The residue to notice first on this target is a glutamate in the middle of a Cys-Asp-Glu-Cys-Glu run, where acidic side chains crowd between and beside two cysteines. The target is a transcription factor zinc-finger domain-containing protein from unclassified Massilia, and the sequence here may be only one domain of it. In zinc fingers, cysteines of this kind typically hold the metal that keeps the fold together.

The binder is a nanobody, a single antibody domain that usually meets its target through three loops, CDR1, CDR2 and CDR3. Both chains are numbered sequentially from their first residue, not by an antibody scheme.

Target sequence: MEAYWYKVCPRCDGQGRLVICKRSDNGALFFHCDECEAAWNTAPEIGDPGKVFMGLDIPATRAGMDDIARHGWTQYAKKPYHK

Starting nanobody: EVQLVESGGGLVQPGGSLRLSCAASGFTDDIPGMSWVRQAPGKGLEWVSYINPKTGRKNYADSVKGRFTISRDNSKNTLYLQMNSLRAEDTASYYCARREEGYIIRTVWGQGTLVTVSS

Modelled complex:
């Protein structure tokens, strides 16, 4: 399964990458940091401490290109995520 | 099944120190990244610290930098949080958390350990 990331995470000083993930319950996409676990639901909200969430009470997977394209998020899928 | 058990909480005076432990069991093949998260009474969850299992890199929330130290003993599968110079605002239930790696992303939580910082 191929996954993608958008930009470095602003919460952990650029150490983590924001991976595009998909909620299993409704298929919505969100950004998730692979280091500090920060998550945001939309690109404009990235870095907003009032919009960040943490801990996935709802199962999610890393989003593939099919889901990314279906949601109109191809502009955020900048680089393939490995690991 | 992966299980996390926190310990080491208690009542402590401002300026005091505590060391929290998180014993992990029921592992997958890989050693996971692990975090400390806290919840003050009546508040939301606040991320505290993270340690990367491959690189050993440590990250801290600004509110605890310089006072808290995360560490891990891989031989014991135990995560630690050394908390120094404790303040009243550090009063919270502290949880260790890890992500289940794989197709489904899940966070596994321990039961929490209560830290109360008061005069």
């Amino acid at each position: 399964m191929e996954a993608y990331w958008y930009k470095v995470c602003p919460r952990c000083d650029g150490q983590g990458r924001l991976v595009i993930c998909k909620r299993s319950d409704n298929g919505a996409l969100f950004f998730h940091c692979d280091e500090c676990e920060a998550a945001w639901n939309t690109a404009p909200e990235i870095g907003d401490p009032g919009k960040v969430f943490m801990g996935l009470d709802i199962p999610a997977t890393r989003a593939g290109m099919d889901d990314i394209a279906r949601h109109g998020w191809t502009q955020y899928a900048k680089k393939p995520y490995h690991k | 099944e992966v299980q996390l058990v926190e310990s080491g909480g208690g009542l402590v005076q401002p300026g005091g120190s505590l060391r929290l432990s998180c014993a992990a069991s029921g592992f997958t093949d890989d050693i996971p990244g692990m975090s400390w998260v806290r919840q003050a009474p009546g508040k939301g969850l606040e991320w505290v610290s993270y340690i990367n299992p491959k690189t050993g890199r440590k990250n801290y929330a600004d509110s605890v930098k310089g006072r808290f130290t995360i560490s891990r003993d891989n031989s014991k599968n135990t995560l630690y949080l050394q908390m120094n110079s404790l303040r009243a605002e550090d009063t919270a239930s502290y949880y260790c958390a890890r992500r289940e790696e794989g197709y489904i992303i899940r966070t596994v939580w321990g039961q929490g350990t209560l830290v109360t910082v008061s005069s």

The glutamate is E35, with D34 and E37 close by in the sequence. The site also includes a less polar stretch from M54 to T61, and two positive residues, R62 and K83. The structures are models, and every effect on binding described here comes from a computed interface score, not from an experiment. For the starting nanobody, the model offers no placement on the target that can be trusted.

## Trial 1: R99Y and I105G

Both substitutions fall in CDR3. R99Y exchanges a positive side chain for a neutral aromatic one, and I105G removes a nonpolar side chain altogether. The pair is predicted to bind worse than the starting design, which remains the working design. Neither version has a reliable pose, so the contacts cannot explain the drop, and nothing here separates the two changes.

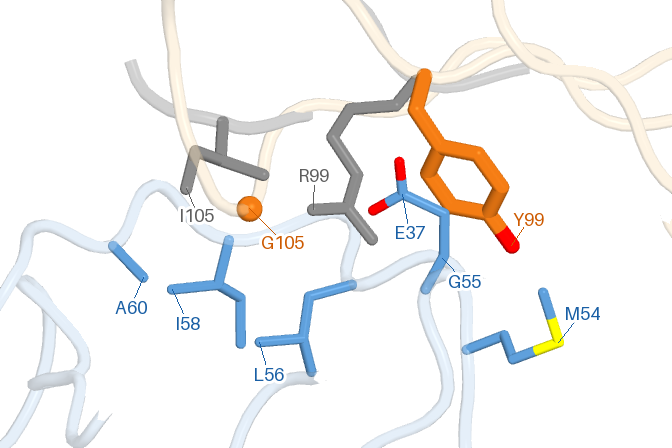
R99Y and I105G, with the old side chains in gray (old binder laid onto the new pose), the new ones in orange, and target residues E37, M54, G55, L56, I58 and A60 in blue. In every panel, a dashed line is a polar contact in that particular model; the description keeps to bonds found in a majority of the models.

## Trial 2: P32H and I105M

P32H is in CDR1 and I105M in CDR3. Together they are predicted to bind better, so the working design now carries H32 and M105. A usable pose appears as well. In it, M105 lies against the target's L56, A60, T61 and R62, and its backbone hydrogen-bonds with the backbone of A60. H32 makes no lasting contact. Methionine's long, nonpolar side chain probably suits the L56 and A60 surface, but the two substitutions arrive together, so the gain can't be assigned to either.

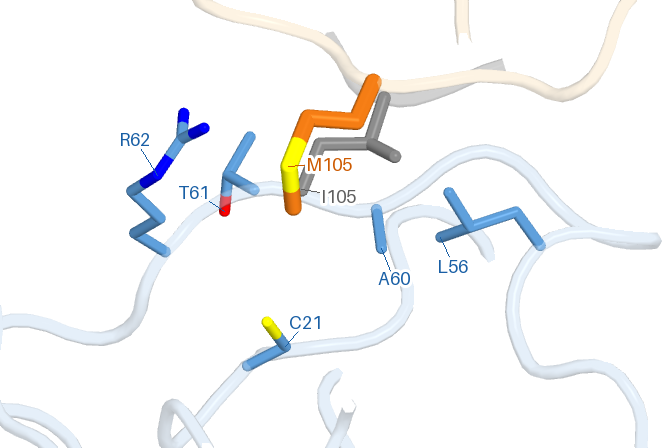
I105M in CDR3, shown with target residues C21, L56, A60, T61 and R62.

## Trial 3: N52L and M105L

One substitution is in CDR2, the other in CDR3. This pair is predicted to bind far worse, and the working design stands. There, N52 hydrogen-bonds to the target's E35 while M105 covers the patch from L56 to R62. With both leucines in place, no dependable pose remains. Leucine can't form a side-chain hydrogen bond, so the loss at E35 may matter. How much the change at 105 adds is unknown, since leucine is nonpolar too.

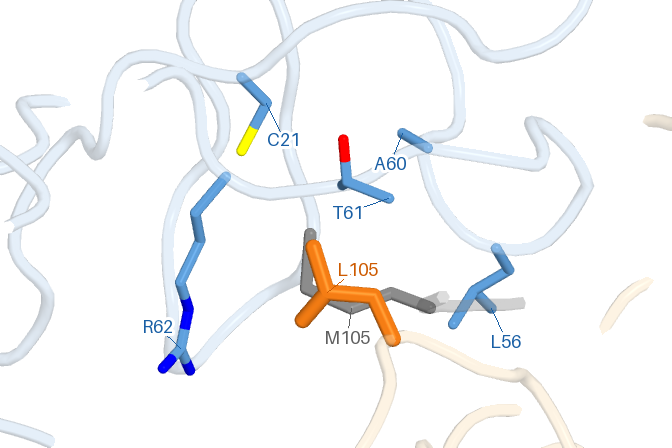
M105L in CDR3, shown with target residues C21, L56, A60, T61 and R62.

## Trial 4: N52R and R99Y

N52R puts a positive charge in CDR2, and R99Y takes one out of CDR3. The outcome is again predicted to be far worse, so neither is kept. In the working design, N52 hydrogen-bonds to E35. R99 forms a salt bridge with E37, hydrogen-bonds to the backbone of D34 and rests on L56, despite sitting near the equally positive K83. The new pair has no trustworthy pose. Tyrosine has no charge to pair with E37, which is a likely cost in this pose; what R52 contributes can't be told.

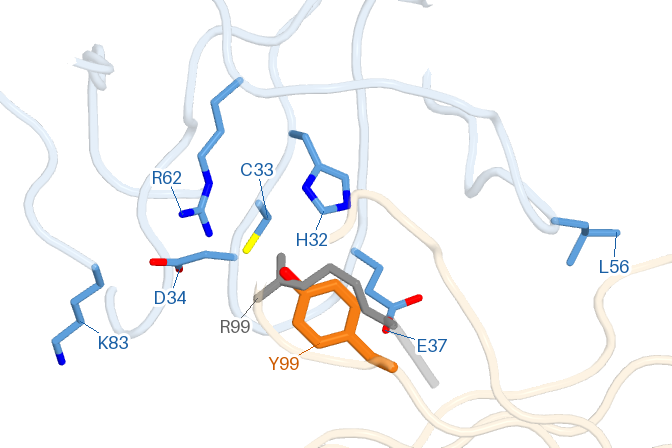
R99Y in CDR3, shown with target residues H32, C33, D34, E37, L56, R62 and K83.

## Trial 5: N59Y and M105T

Here CDR2 gains an aromatic ring and CDR3 exchanges methionine for threonine. The combination is predicted to bind worse and is dropped. Y59 looks productive: N59 touches only C12, whereas the tyrosine reaches C12 and C36 and hydrogen-bonds to E35. T105, however, merely grazes I58, P59 and A60, where M105 had broad contact and a backbone hydrogen bond. The whole pose moves, and the binder's Y103 leaves T61. Threonine is shorter and more polar than methionine, so it probably covers the nonpolar patch less well.

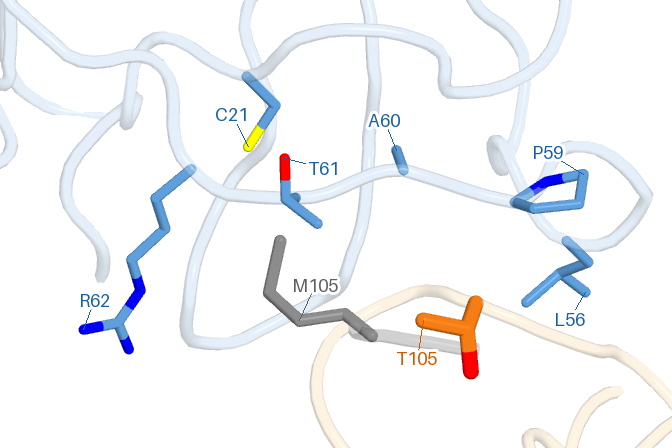
M105T in CDR3, shown with target residues C21, L56, P59, A60, T61 and R62.

## Trial 6: R106G

This single CDR3 substitution strips a long, charged side chain down to nothing. It is predicted to bind far worse, and R106 stays. The contacts give little warning of that, because R106 only brushes the target's L56. The glycine version has no reliable pose to compare, so the size of the effect is clear in the prediction while its cause is not.

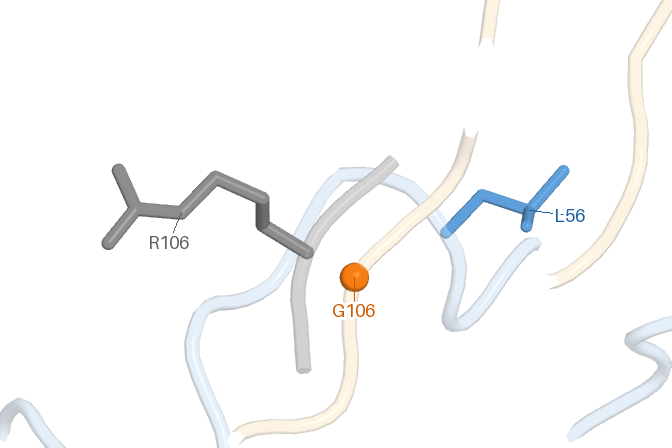
R106G in CDR3, shown with target residue L56.

## Trial 7: Y50F and R99D

Y50F removes a hydroxyl group in CDR2, and R99D reverses a charge in CDR3. Predicted binding falls far below that of the working design, which is unchanged. Y50 had rested on E35 and C36 while hydrogen-bonding to E35 through both its side chain and its backbone, and R99 had its salt bridge with E37. Neither replacement can be placed with confidence. An aspartate facing D34 and E37 would probably be repelled, though the loss of the tyrosine's hydroxyl may hurt as well.

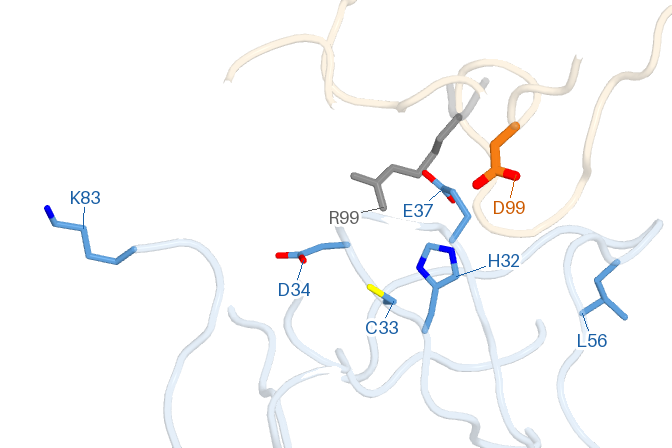
R99D in CDR3, shown with target residues H32, C33, D34, E37, L56 and K83.

## Trial 8: R99Y and R106P

Both substitutions are in CDR3, and both replace an arginine with an uncharged residue. They are predicted to bind far worse, leaving the working design as it was. The salt bridge from R99 to E37 and the light touch of R106 on L56 give way to a model with no dependable pose. Losing the positive charge opposite E37 is a plausible part of the cost. Trial 6 shows that position 106 is sensitive too, so the blame can't be divided.

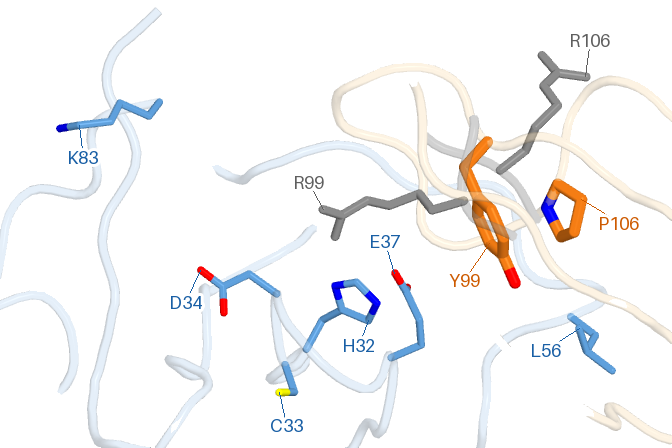
R99Y and R106P in CDR3, shown with target residues H32, C33, D34, E37, L56 and K83.

## Trial 9: I104E

A nonpolar CDR3 residue becomes an acidic one. This is predicted to bind about as well as before, and the substitution is not carried forward. I104 only skims S24, P59, A60 and T61, while E104 finds no lasting partner. The pose shifts around it. H32 now hydrogen-bonds to E35, the backbone of G33 does the same, and L45 meets D57. In exchange, N59 leaves C12, R99 leaves L56 and Y103 leaves T61. These gains and losses may roughly cancel.

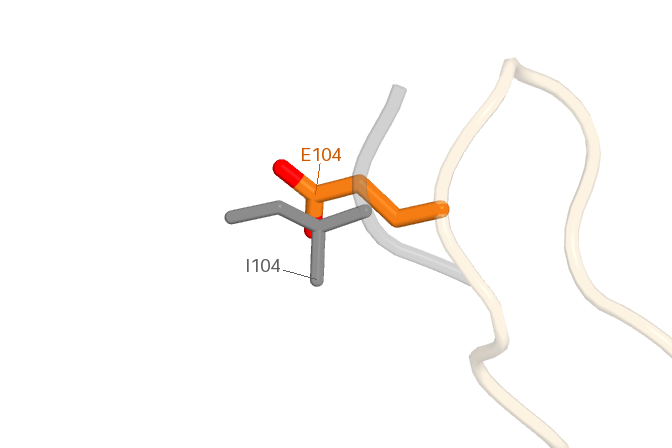
I104E in CDR3, with the old binder laid onto the new pose; no target residue is close enough to be drawn.

## Trial 10: M105G

This substitution tests position 105 alone. It is predicted to bind worse, so M105 remains. G105 passes lightly over the target from G55 to A60, without the contact that methionine makes with L56, A60, T61 and R62. The neighboring I104 partly compensates by resting on A60 and taking over the backbone hydrogen bond there, but R99 loses L56 and Y103 loses T61. Glycine has no side chain to cover the patch, which probably accounts for much of the drop.

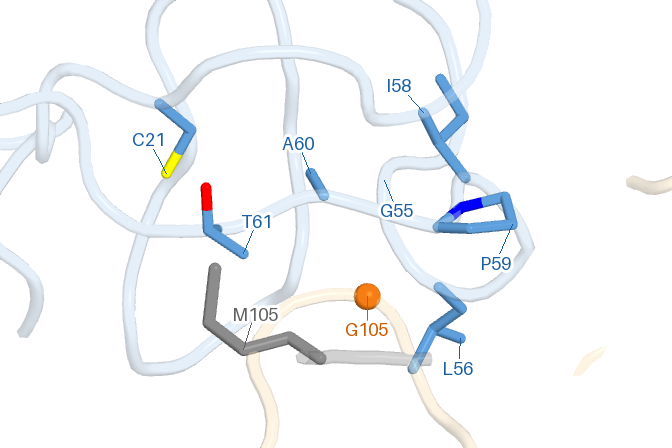
M105G in CDR3, shown with target residues C21, G55, L56, I58, P59, A60 and T61.

## Trial 11: S35R and Y50F

S35R adds a large positive side chain at the end of CDR1, and Y50F again removes the CDR2 hydroxyl. The two are predicted to bind worse, and neither is adopted. R35 does find partners, forming a salt bridge with E37 and lying on L56, where S35 had only brushed C36. M105 also reaches C21. F50, though, keeps just its contact with E35 and loses the hydrogen bonds and C36. Without a hydroxyl, phenylalanine can't replace the side-chain hydrogen bond, and that loss may outweigh the new salt bridge.

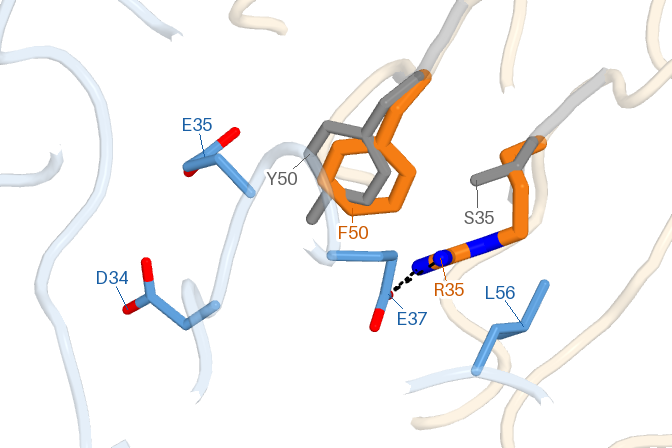
S35R and Y50F, with the old binder laid onto the new pose, shown with target residues D34, E35, E37 and L56.

## Trial 12: G33S

One small CDR1 substitution adds a hydroxymethyl side chain. It is predicted to bind far better, and S33 joins the working design. G33 had no lasting contact, whereas the side chain of S33 hydrogen-bonds to the backbone of E35. The surrounding CDR2 residues engage more fully as well: Y50 reaches C12, N52 lies against E35, and N59 hydrogen-bonds to the backbone of R11. Serine is small and polar, so it can probably add a hydrogen bond here without crowding its neighbors.

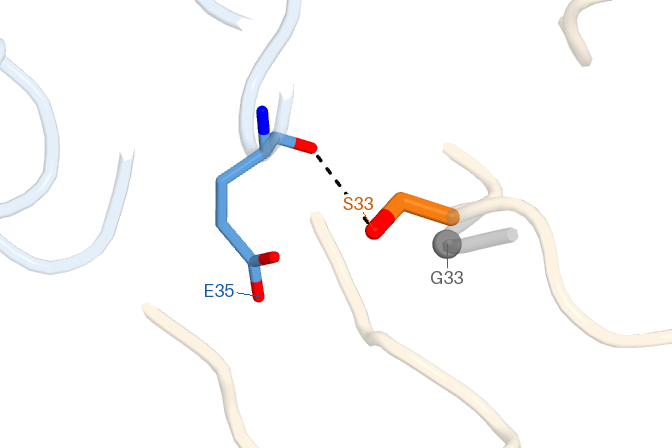
G33S in CDR1, shown with target residue E35.

## Trial 13: Y50L and R99L

Both substitutions bring in leucine, one in CDR2 and one in CDR3. The pair is predicted to bind far worse, and the working design holds. Y50 had touched C12, E35 and C36 and hydrogen-bonded to E35; L50 keeps only C36. R99, which in the current pose sits near the target's positive R62, becomes an L99 that just grazes H32 and E37. N59 also loses its hydrogen bonds to D13 and the backbone of R11. Leucine's lack of a polar group at position 50 is a probable cause, but this pair alone can't prove it.

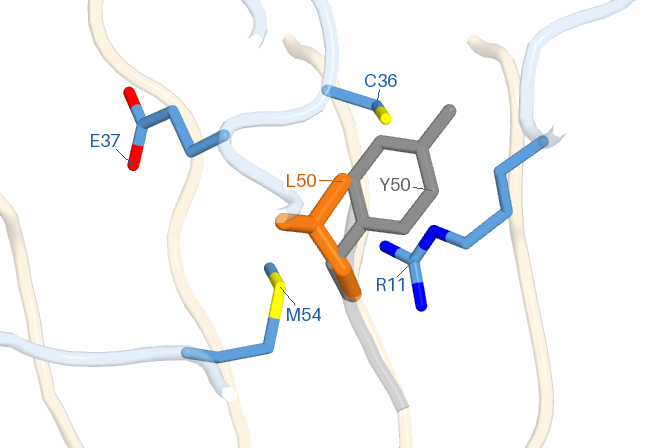
Y50L in CDR2, with the old binder laid onto the new pose, shown with target residues R11, C36, E37 and M54.

## Trial 14: Y50L

Now the CDR2 substitution stands alone. It is still predicted to bind far worse, so Y50 is retained. L50 stays against E35 and C36 but loses C12 and the hydrogen bond to E35. The damage spreads: S33 lets go of the backbone of E35, and N59 loses both of its hydrogen bonds. A new one from R99 to the backbone of G55 doesn't make up for this. Leucine offers neither a hydroxyl nor an aromatic ring, and this change is enough by itself for a large predicted loss.

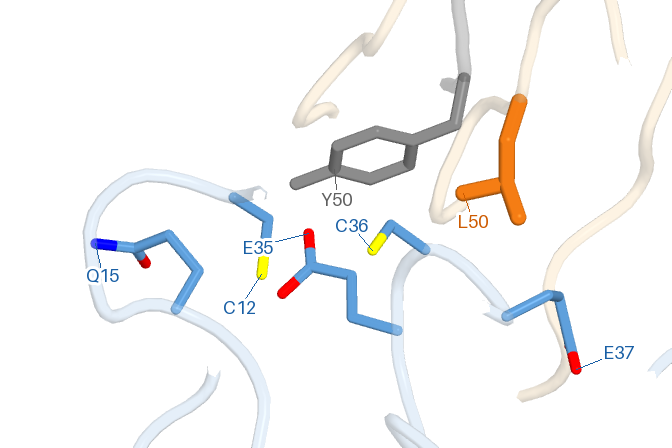
Y50L in CDR2, shown with target residues C12, Q15, E35, C36 and E37.

## Trial 15: K54R

This CDR2 substitution trades one positive side chain for another. Predicted binding is essentially unchanged, and K54 is kept. Neither residue holds a lasting contact with the target, and the charge is the same, so a flat result is unsurprising.

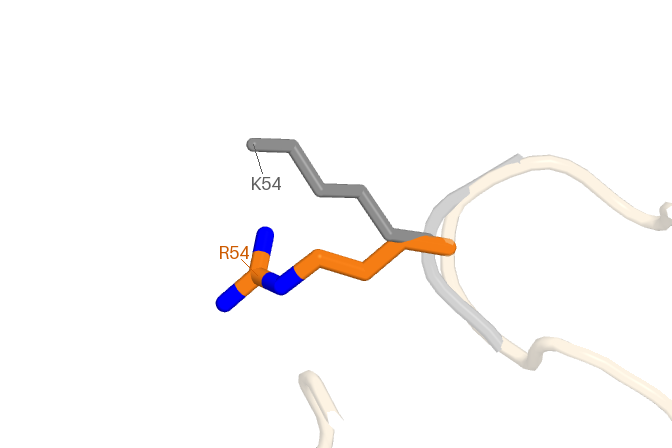
K54R in CDR2; no target residue is close enough to be drawn.

## Trial 16: R99L and I104E

Two CDR3 substitutions seen before now appear together. They are predicted to bind better, and both enter the working design. L99 lies on E37 and L56, in place of an arginine close to the positive R62. E104 hydrogen-bonds to S24 and rests on P59 and T61, where I104 had touched only P59, and W109 gains a hydrogen bond to D57. Removing a positive charge from beside R62 probably helps, but R99L is never tested alone, so the credit stays shared.

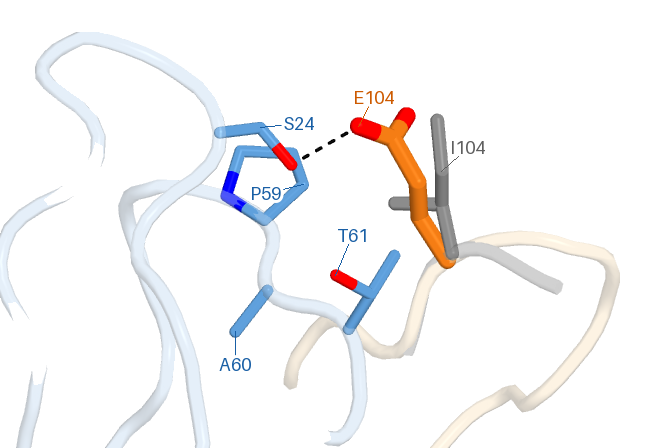
I104E in CDR3, shown with target residues S24, P59, A60 and T61.

## The best design

The best design is the one reached in trial 16. It differs from the start by P32H, G33S, R99L, I104E and I105M, and is predicted to bind far better, with a confidently modelled interface.

Best nanobody: EVQLVESGGGLVQPGGSLRLSCAASGFTDDIHSMSWVRQAPGKGLEWVSYINPKTGRKNYADSVKGRFTISRDNSKNTLYLQMNSLRAEDTASYYCARLEEGYEMRTVWGQGTLVTVSS

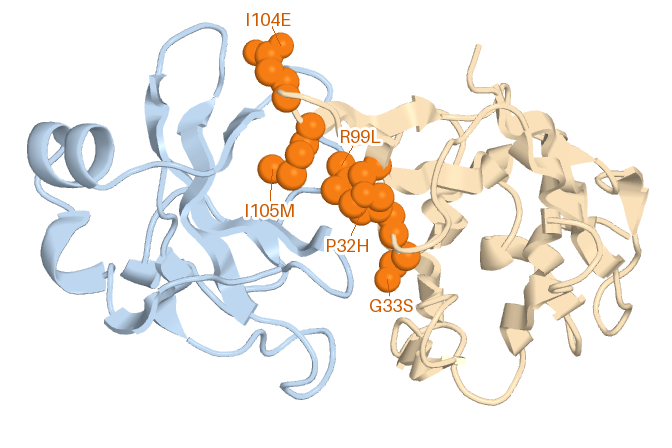
The whole modelled complex, target in pale blue and binder in pale orange, with the side chains that differ from the start as orange spheres.

## What this target wants from a binder

Around E35, the predictions favor compact polar groups and one aromatic residue with a hydroxyl. Serine at 33 is the clearest gain. Tyrosine at 50 should stay: leucine alone is costly, and phenylalanine appears only in losing pairs. Asparagine at 52 and 59 serves E35, R11 and D13 in the final model, though replacements there were tried only alongside other changes.

Over L56, A60 and T61, the predictions favor a long, nonpolar side chain, with methionine at 105. Glycine there is worse by itself; threonine and leucine also lose, but in pairs. At 99, leucine does well beside E104 and poorly beside L50, so its value depends on its surroundings. Glutamate at 104 is neutral in one pose and part of a gain in another.

Avoid glycine at 106, even though the contacts don't explain why, and don't expect a salt bridge to E37 to make up for losing the Y50 hydroxyl. Position 54 tolerates either lysine or arginine.